# Engineering a nanobody against a ricin B lectin domain-containing protein

The target is a ricin B lectin domain-containing protein from Jaapia argillacea MUCL 33604, possibly a single domain of it.

Target sequence: MSNVTGKLQSGTYRIKNVDSGAFATLPDANTGSAVIASKDTDNDDTKWNITLLSSDKYLVANYVFANYAYVGAAPSSGDRVAARSDQYQWVIKETSTKGQYLIYPNNNDSLFWGLVSGTDKTAVKLDSAANDKDKWNFIRAQA

Starting nanobody, numbered sequentially along the chain: EVQLVESGGGLVQAGGSLRLSCVASGITISKRAMAWYRQPPGNERDWVATISRTFIRYADSVKGRFTVSRDNAKNTLYLQMNSLEPEDTATYYCWDANNRIWGQGTLVTVSS

Predicted structure:
């Protein structure tokens, strides 16, 4: 199973942190639950349906729970990426390193999905460092 | 065309039990995530439980009282509701997460 490269297309993916190797997941279908780390490679809750919109922005919905990854209108460093039924349009852009992507709010190109540790249940938070803890691989998963 | 049809709702006294059914057509429920939600009168829909290929999860408010299961031969999802409380009064909906399709709902009324 190889990391995708290039402009990310619509599809079903697992989203793996470059630093820790942990996957982004949701723990439940509750509104407001944080996107969290999981080391489970086979569980369907680590799959995400990603939709490339005509605006070149992305919807990021959990495969099992269907809730969207979401931040508020005024994102700040340290904010948790949370789940909501309302759509949020993300920017997902490959870095200069092939296969590594930044995920950031549509109105702030200096804050990124980050994961300080791959320990299970660690929350994904917006972070400004843009190092390997803020970079993600996208791995195609069976729909 | 995907269709989900719930049944089994009704009036029940507190402490009682009901089993809800959701018959699916146009999809194979064993190969996807299915969920139960409920909408109390005058409120938003709340998540109740999700069953997927790899796990079952429940909202905290129903853990230990409700059980989700499915019968693959009948393409039917079930919600067994035990120890019902008046706060469980709601219209219950079956949900197909992948197609984002709701059933029509079945009303459960729990009297004190």
């Amino acid at each position: 199973m190889s990391n995708v490269t290039g402009k990310l297309q619509s599809g079903t993916y697992r989203i793996k942190n470059v630093d820790s190797g942990a996957f982004a997941t949701l723990p439940d279908a509750n509104t407001g639950s944080a996107v969290i780390a999981s080391k489970d490679t086979d569980n369907d809750d680590t799959k995400w349906n990603i939709t490339l919109l005509s605006s070149d922005k992305y919807l990021v919905a959990n495969y099992v729970f269907a809730n969207y990854a979401y931040v508020g209108a005024a994102p700040s460093s340290g904010d948790r990426v949370a789940a909501r039924s309302d759509q949020y349009q993300w920017v997902i852009k490959e870095t200069s390193t092939k296969g590594q992507y930044l995920i950031y709010p549509n109105n702030n190109d200096s804050l990124f999905w980050g994961l300080v540790s791959g320990t299970d249940k660690t929350a994904v938070k917006l972070d400004s460092a843009a190092n390997d803890k803020d970079k993600w691989n996208f791995i195609r998963a069976q729909a | 065309e995907v269709q989900l049809v719930e049944s089994g709702g009704g009036l029940v006294q507190a402490g009682g039990s009901l089993r809800l059914s959701c018959v699916a057509s146009g999809i194979t429920i064993s190969k996807r995530a299915m969920a139960w939600y409920r909408q109390p009168p005058g409120n938003e829909r709340d998540w109740v439980a999700t069953i997927s290929r790899t796990f079952i999860r429940y909202a905290d408010s129903v853990k230990g009282r409700f059980t989700v299961s499915r019968d693959n031969a009948k393409n039917t999802l079930y919600l067994q509701m035990n120890s019902l409380e008046p706060e469980d009064t709601a219209t219950y909906y079956c949900w197909d997460a992948n197609n984002r399709i709701w059933g029509q709902g079945t009303l459960v009324t729990v009297s004190s």

All structures and binding outcomes described here are computed predictions, and none has been measured.

## 1. Arg57→Met

The edit Arg57→Met, in the nanobody's CDR2, comes out behind the starting design in the prediction. The arginine forms a salt bridge with target Asp45, hydrogen-bonds to the backbone of target Pro27 and lies against target Phe65. Methionine keeps the Phe65 contact and touches target Asp28, but it has no charge and its side chain cannot donate a hydrogen bond. Nonpolar contact apparently replaces only part of what arginine supplies. The starting design remains the template, the best design so far, on which the next edit is made.

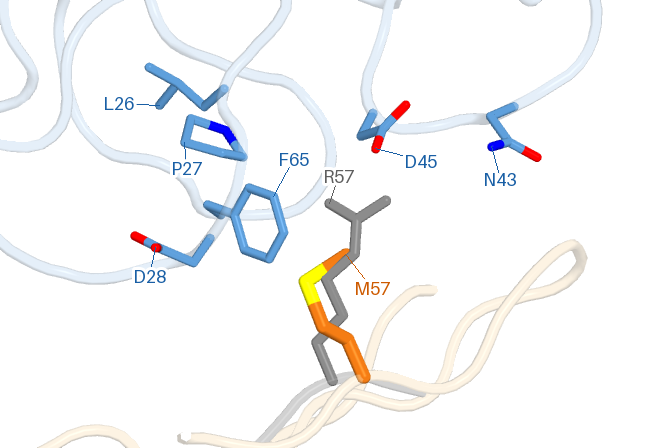
Arg57→Met near target Pro27, Asp28, Asp45 and Phe65, with the old side chain in gray, the new one in orange and target residues in blue. These views use one predicted model apiece and draw its polar contacts as dashes; the description keeps to bonds found in a majority of the models.

## 2. Arg100→Leu

In CDR3, Arg100→Leu comes out about level with the template. Arginine rests against target Ala66 and Tyr68, hydrogen-bonding to Tyr68 and to the Ala66 backbone, whereas leucine only grazes Ala66. That these contacts can go at no clear predicted cost suggests that they contribute little overall. The edit is not kept.

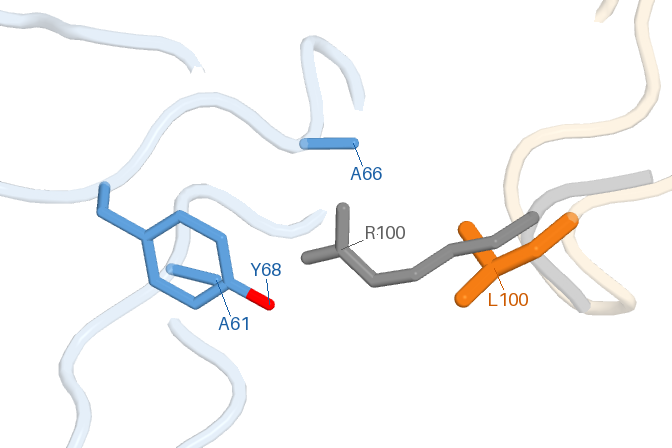
Arg100→Leu beside target Ala61, Ala66 and Tyr68.

## 3. Ser52→Arg

The prediction puts Ser52→Arg, in CDR2, far behind. The small serine sits against target Val64, and with arginine in its place the nanobody cannot be positioned on the target with any confidence. A long, charged side chain probably has no room here, although there is no reliable structure to confirm it. Ser52 stays.

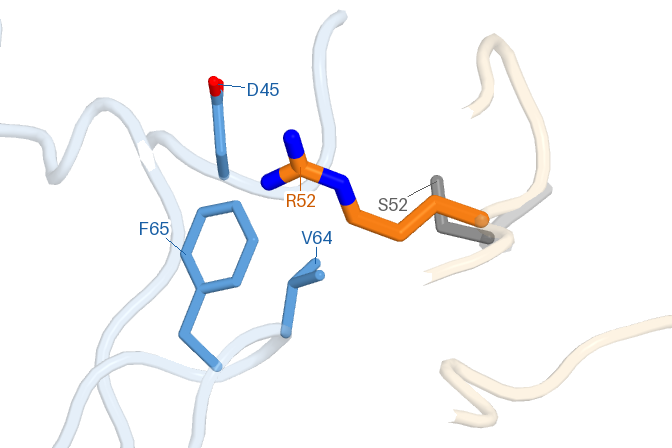
Ser52→Arg, with the variant laid onto the template's pose, near target Asp45, Val64 and Phe65.

## 4. Lys31→Asn

Lys31→Asn, in CDR1, comes out ahead in the prediction and becomes the template. Neither side chain makes a lasting contact with the target, so local contacts do not explain the gain.

The modelled interface does shift elsewhere. Nanobody Tyr37 gains a hydrogen bond to the backbone of target Ala66, while nanobody Ala33 and Trp47 meet target Tyr63 and Phe65, respectively. Nanobody Ser52 loses touch with target Val64, and nanobody Arg100 with target Ala66. The effect may therefore be indirect.

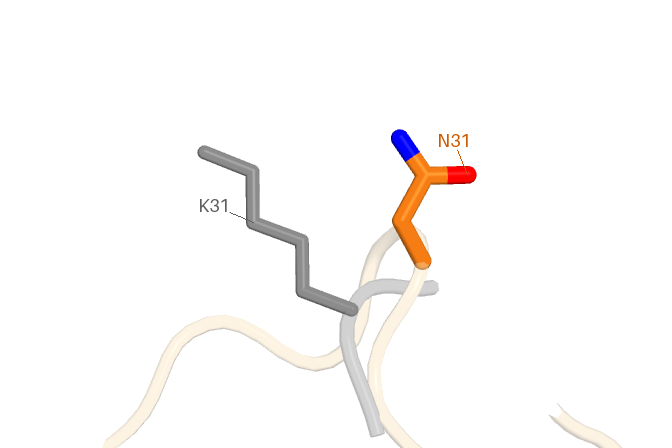
Lys31→Asn, with no target residue close enough to be drawn.

## 5. Thr54→Ile

With Thr54→Ile in CDR2, the design falls far behind the new template in the prediction. Threonine nestles against target Asn43 and Asp44, hydrogen-bonding to Asn43 and to the Asp44 backbone. Isoleucine touches Asn43 without those bonds, and nearby nanobody Ser52 also loses a hydrogen bond to target Asp44. This polar stretch of the target seems poorly suited to a larger side chain with no hydroxyl. The template keeps Thr54.

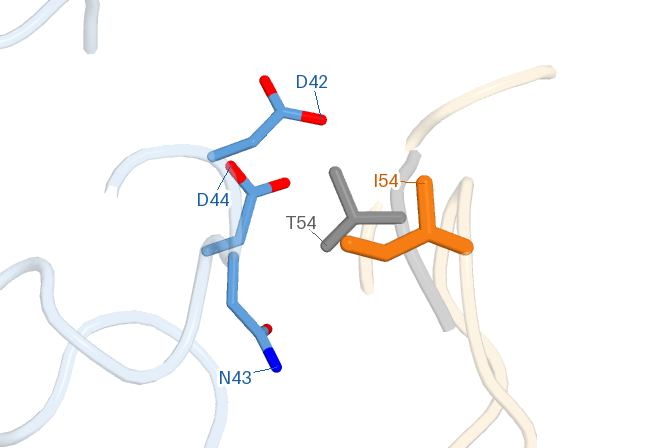
Thr54→Ile next to target Asp42, Asn43 and Asp44.

## 6. Asn98→Ile

The CDR3 edit Asn98→Ile moves the design ahead in the prediction. Asparagine both touches target Tyr63 and hydrogen-bonds to it; isoleucine keeps the contact without the bond. Its neighbor in the nanobody, Ala97, shifts from target Tyr63 to Val64.

A tyrosine ring offers a broad nonpolar face, and covering it with hydrocarbon may be worth more than a hydrogen bond that water could also provide. Ile98 joins Asn31 in the template.

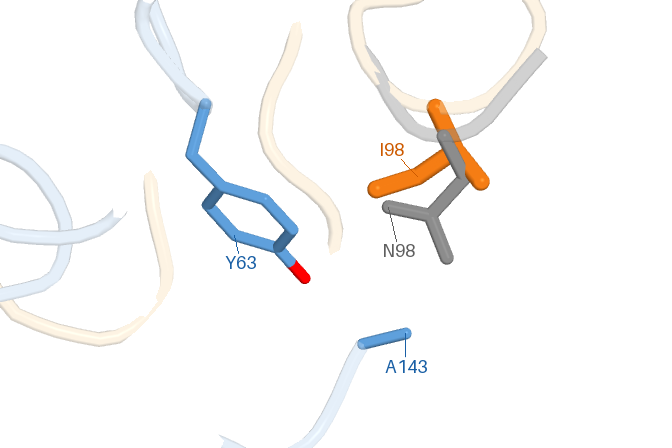
Asn98→Ile with target Tyr63 and Ala143.

## 7. Ala33→Gly

Ala33→Gly, in CDR1, leaves the prediction essentially unchanged. The alanine methyl group leans on target Val64, and glycine, lacking that group, hardly reaches it. This small contact appears dispensable, but removing it brings no advantage, so Ala33 is retained.

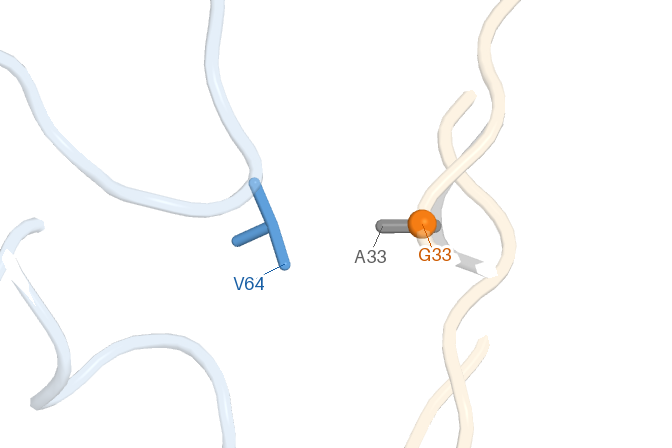
Ala33→Gly beside target Val64.

## 8. Thr50→Arg

The CDR2 edit Thr50→Arg comes out far behind in the prediction. Threonine lies against target Phe65, while the arginine variant yields no dependable model of the complex. Nanobody Phe55 and Arg57 also gather around that ring, so a plausible reading is that a bulky, charged group cannot fit among them. The edit is dropped.

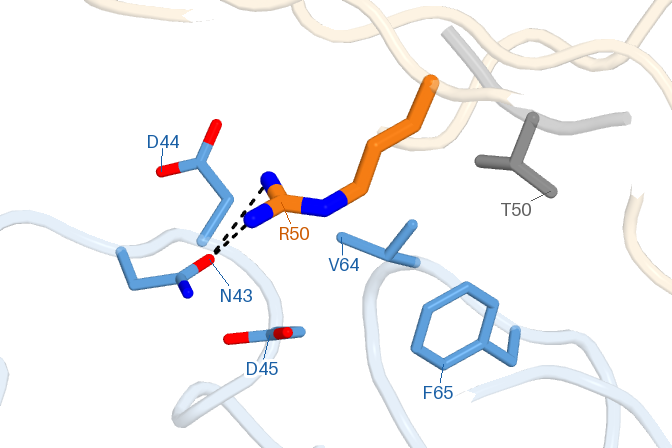
Thr50→Arg with target Asn43, Asp44, Asp45, Val64 and Phe65.

## 9. Trp95→Met

Trp95→Met, in CDR3, comes out ahead in the prediction. Tryptophan spans target Val64, Phe65 and Ala66, whereas methionine merely brushes Ala66. Nanobody Tyr37 also loses its contact and hydrogen bond with Ala66. In exchange, nanobody Trp47, Ser52 and Arg53 gain close contact with target Asn30, Val64 and Asp44, respectively.

The contacts at position 95 do not themselves explain the gain. Perhaps the smaller, flexible side chain lets the rest of the binding surface settle more comfortably. The template now carries Asn31, Met95 and Ile98.

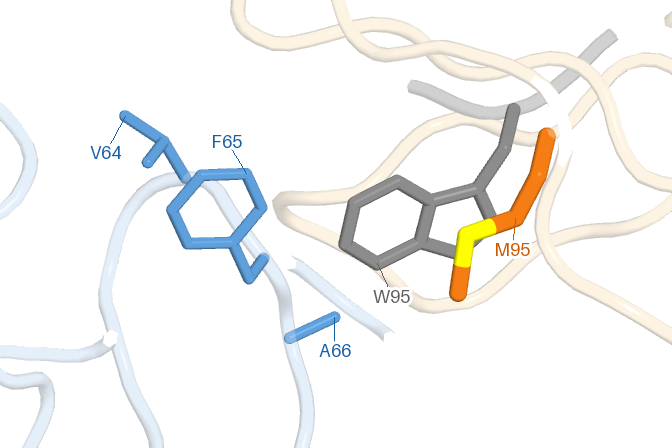
Trp95→Met near target Val64, Phe65 and Ala66.

## 10. Arg53→Asn

In the prediction, the CDR2 edit Arg53→Asn lands far behind the template. Arginine forms salt bridges with target Asp42 and Asp44 and hydrogen-bonds to the Asp42 backbone, although it also lies near the like charge of target Lys47. The shorter, neutral asparagine makes only glancing contact with Asp44. Attraction to the aspartates seems to outweigh any repulsion from the lysine, and Arg53 stays.

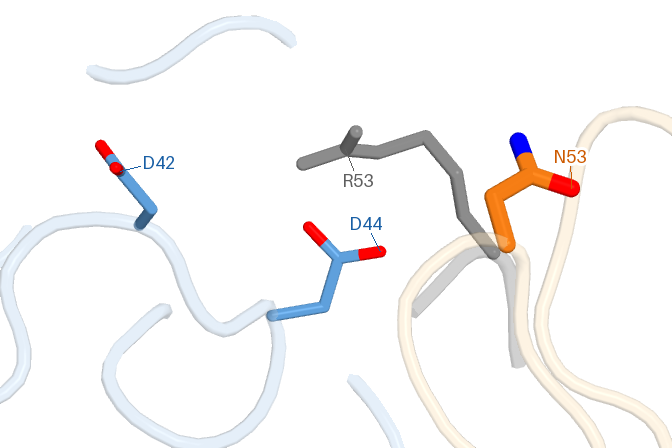
Arg53→Asn facing target Asp42 and Asp44.

## 11. Arg53→Leu

Arg53→Leu also comes out far behind in the prediction. Leucine makes a backbone hydrogen bond with target Asp44, but the salt bridges are gone, and nanobody Trp47 parts from target Asn30. Since a polar and a nonpolar replacement both fare badly, the likely requirement is arginine's positive charge, its reach, or both. The template is unchanged.

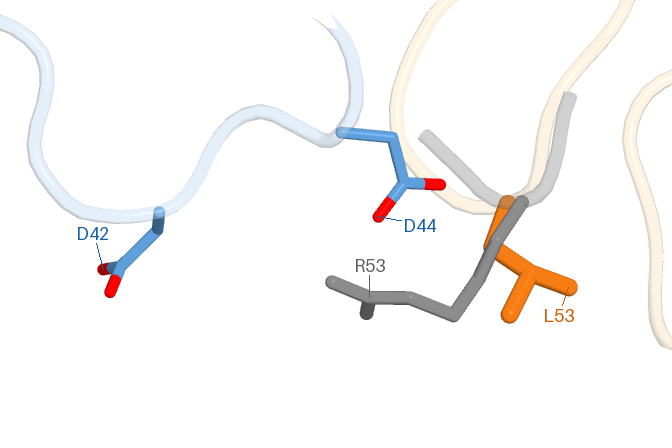
Arg53→Leu alongside target Asp42 and Asp44.

## 12. Arg57→Lys

Arg57→Lys finishes behind the template in the prediction and is set aside. Lysine reproduces arginine's interactions with the target: the hydrogen bond to the Pro27 backbone, the salt bridge with Asp45 and the contact with Phe65. The only visible loss is the bond from nanobody Thr54 to the backbone of target Asp44.

The contacts at position 57 thus leave the result unexplained. Arginine's flat guanidinium group may fit this site better than lysine's compact ammonium group, despite their equal charge.

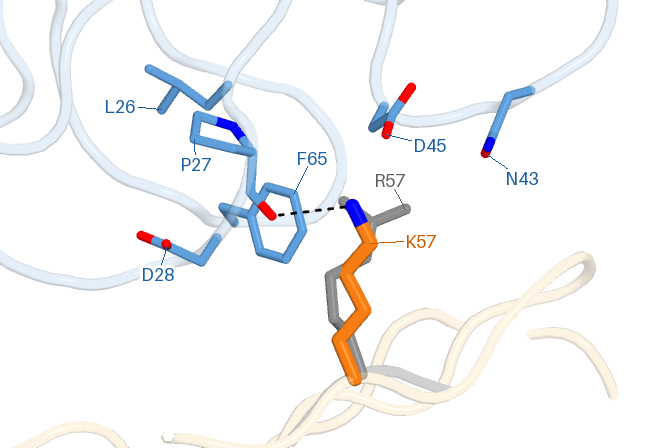
Arg57→Lys among target Pro27, Asp45 and Phe65.

## 13. Arg100→Tyr

The prediction places Arg100→Tyr behind, so Arg100 is kept. Both side chains lie against target Ala66 and Tyr68, but tyrosine hydrogen-bonds to the backbone of target Asn67 instead of Ala66. Leucine gave up the charge and the Ala66 bond without clear cost in step 2, on an earlier template, so those losses are an unlikely explanation. The rigid aromatic ring may simply be harder to accommodate.

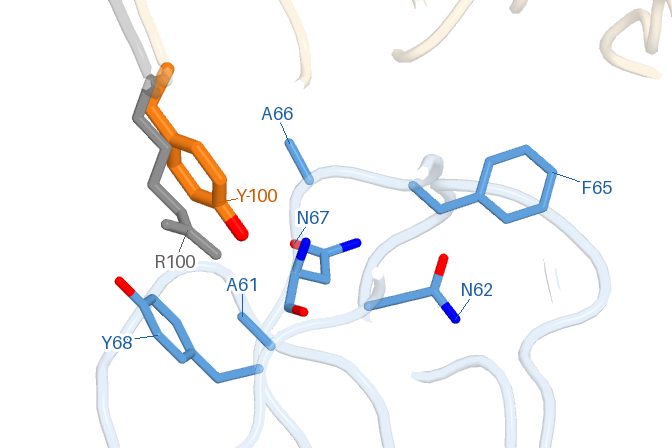
Arg100→Tyr near target Ala66, Asn67 and Tyr68.

## 14. Phe55→Tyr

Phe55→Tyr, in CDR2, roughly ties with the template in the prediction. Phenylalanine contacts target Asn43, Asp45, Val64 and Phe65. Tyrosine keeps all but Val64 and adds a hydrogen bond to Asp45. Meanwhile, nanobody Arg57 loses its salt bridge with that aspartate, and nanobody Thr54 loses its bond to the backbone of target Asp44. The gain and the losses may cancel, which shows why a new hydrogen bond must be judged with its surroundings. Phe55 remains.

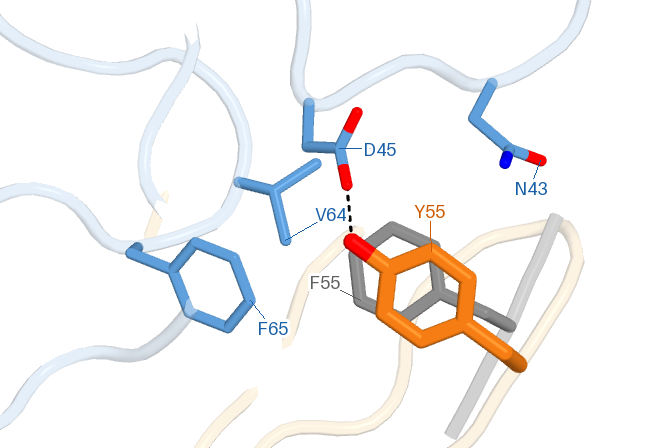
Phe55→Tyr with target Asn43, Asp45, Val64 and Phe65.

## 15. Arg57→Ile

With Arg57→Ile, the design comes out far behind in the prediction. Isoleucine still touches target Phe65 but forms neither the Asp45 salt bridge nor the Pro27 hydrogen bond. Nanobody Arg53 and Thr54 also lose some of their contact with target Asp44, suggesting that the short, branched side chain unsettles the neighboring part of CDR2. The edit is not carried forward.

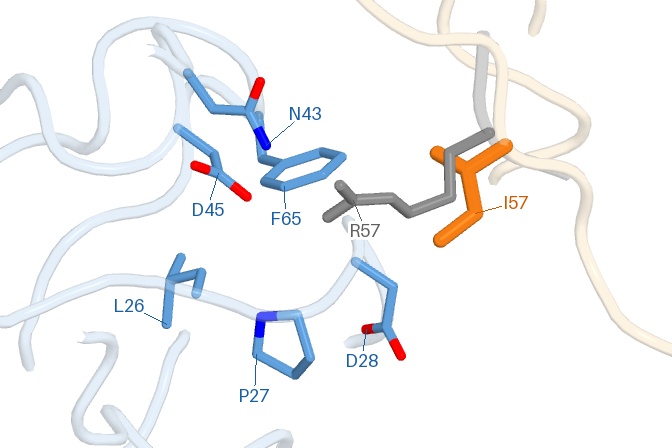
Arg57→Ile beside target Pro27, Asp45 and Phe65.

## 16. Thr54→Val

Thr54→Val trails far behind in the prediction, and the template keeps threonine. Valine touches target Asn43, but the hydrogen bonds to Asn43 and the Asp44 backbone disappear. Because valine has nearly threonine's shape, with a methyl in place of the hydroxyl, this is a cleaner comparison than step 5. Together, the two steps point to the missing hydroxyl, more than to added bulk, as the likely cause.

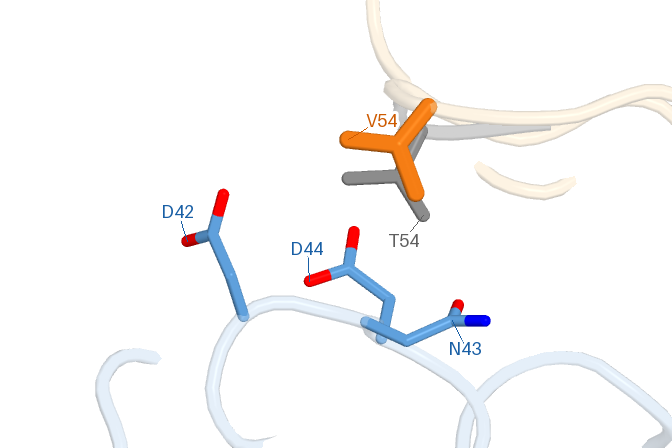
Thr54→Val near target Asp42, Asn43 and Asp44.

## 17. Arg57→Ser

Arg57→Ser comes out far behind in the prediction and is discarded. Serine retains contact with target Phe65 but makes no bond to target Pro27 or Asp45. At this position, the long methionine and lysine cost less than the short isoleucine and serine, although methionine was compared with an earlier template. Length therefore appears to matter, with the guanidinium group adding a further advantage.

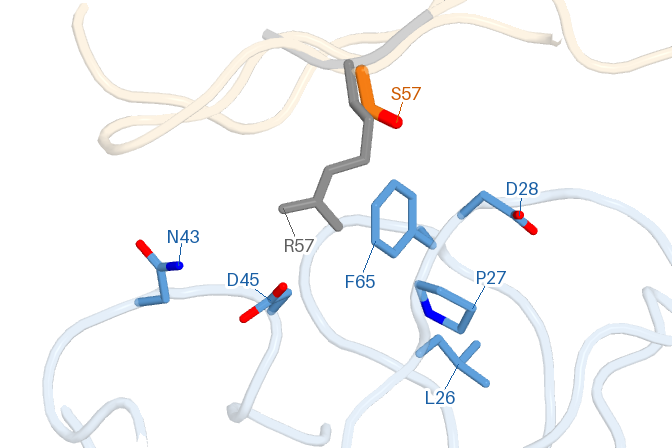
Arg57→Ser with target Pro27, Asp45 and Phe65.

## The final design

The best design is the template from step 9, which combines Lys31→Asn, Trp95→Met and Asn98→Ile. It comes out far ahead of the starting nanobody in the prediction, and its interface is modelled with confidence.

Final sequence: EVQLVESGGGLVQAGGSLRLSCVASGITISNRAMAWYRQPPGNERDWVATISRTFIRYADSVKGRFTVSRDNAKNTLYLQMNSLEPEDTATYYCMDAINRIWGQGTLVTVSS

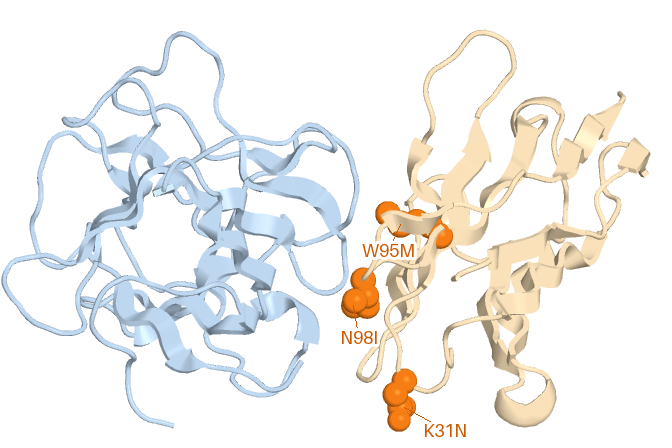
The whole final complex, with the target in pale blue, the nanobody in pale orange and the side chains that differ from the start as orange spheres.

## What this target wants from a binder

The predictions favor a CDR2 that complements the target's acidic stretch from Asp42 to Asp45. Nanobody position 53 is best served by arginine, which pairs with target Asp42 and Asp44. Position 54 favors threonine, with its hydrogen-bonding hydroxyl, and position 57 favors arginine, reaching target Asp45 and the Pro27 backbone.

Along the target's Tyr63 to Tyr68 segment, the predictions favor mostly nonpolar contact without crowding. On the nanobody, this means an aromatic ring at 55, small residues at 50 and 52, isoleucine over asparagine at 98 and methionine over tryptophan at 95. Framework Trp47 extends the interface across target Asp28 to Asn30. Nanobody position 33 tolerates glycine and position 100 leucine, while asparagine is preferred to lysine at 31 for reasons the contacts leave open.

The edits to avoid are arginine at nanobody position 50 or 52, shorter neutral residues at 53 or 57, and nonpolar residues at 54. Lysine or methionine at 57 and tyrosine at 100 carry a smaller but clear predicted cost.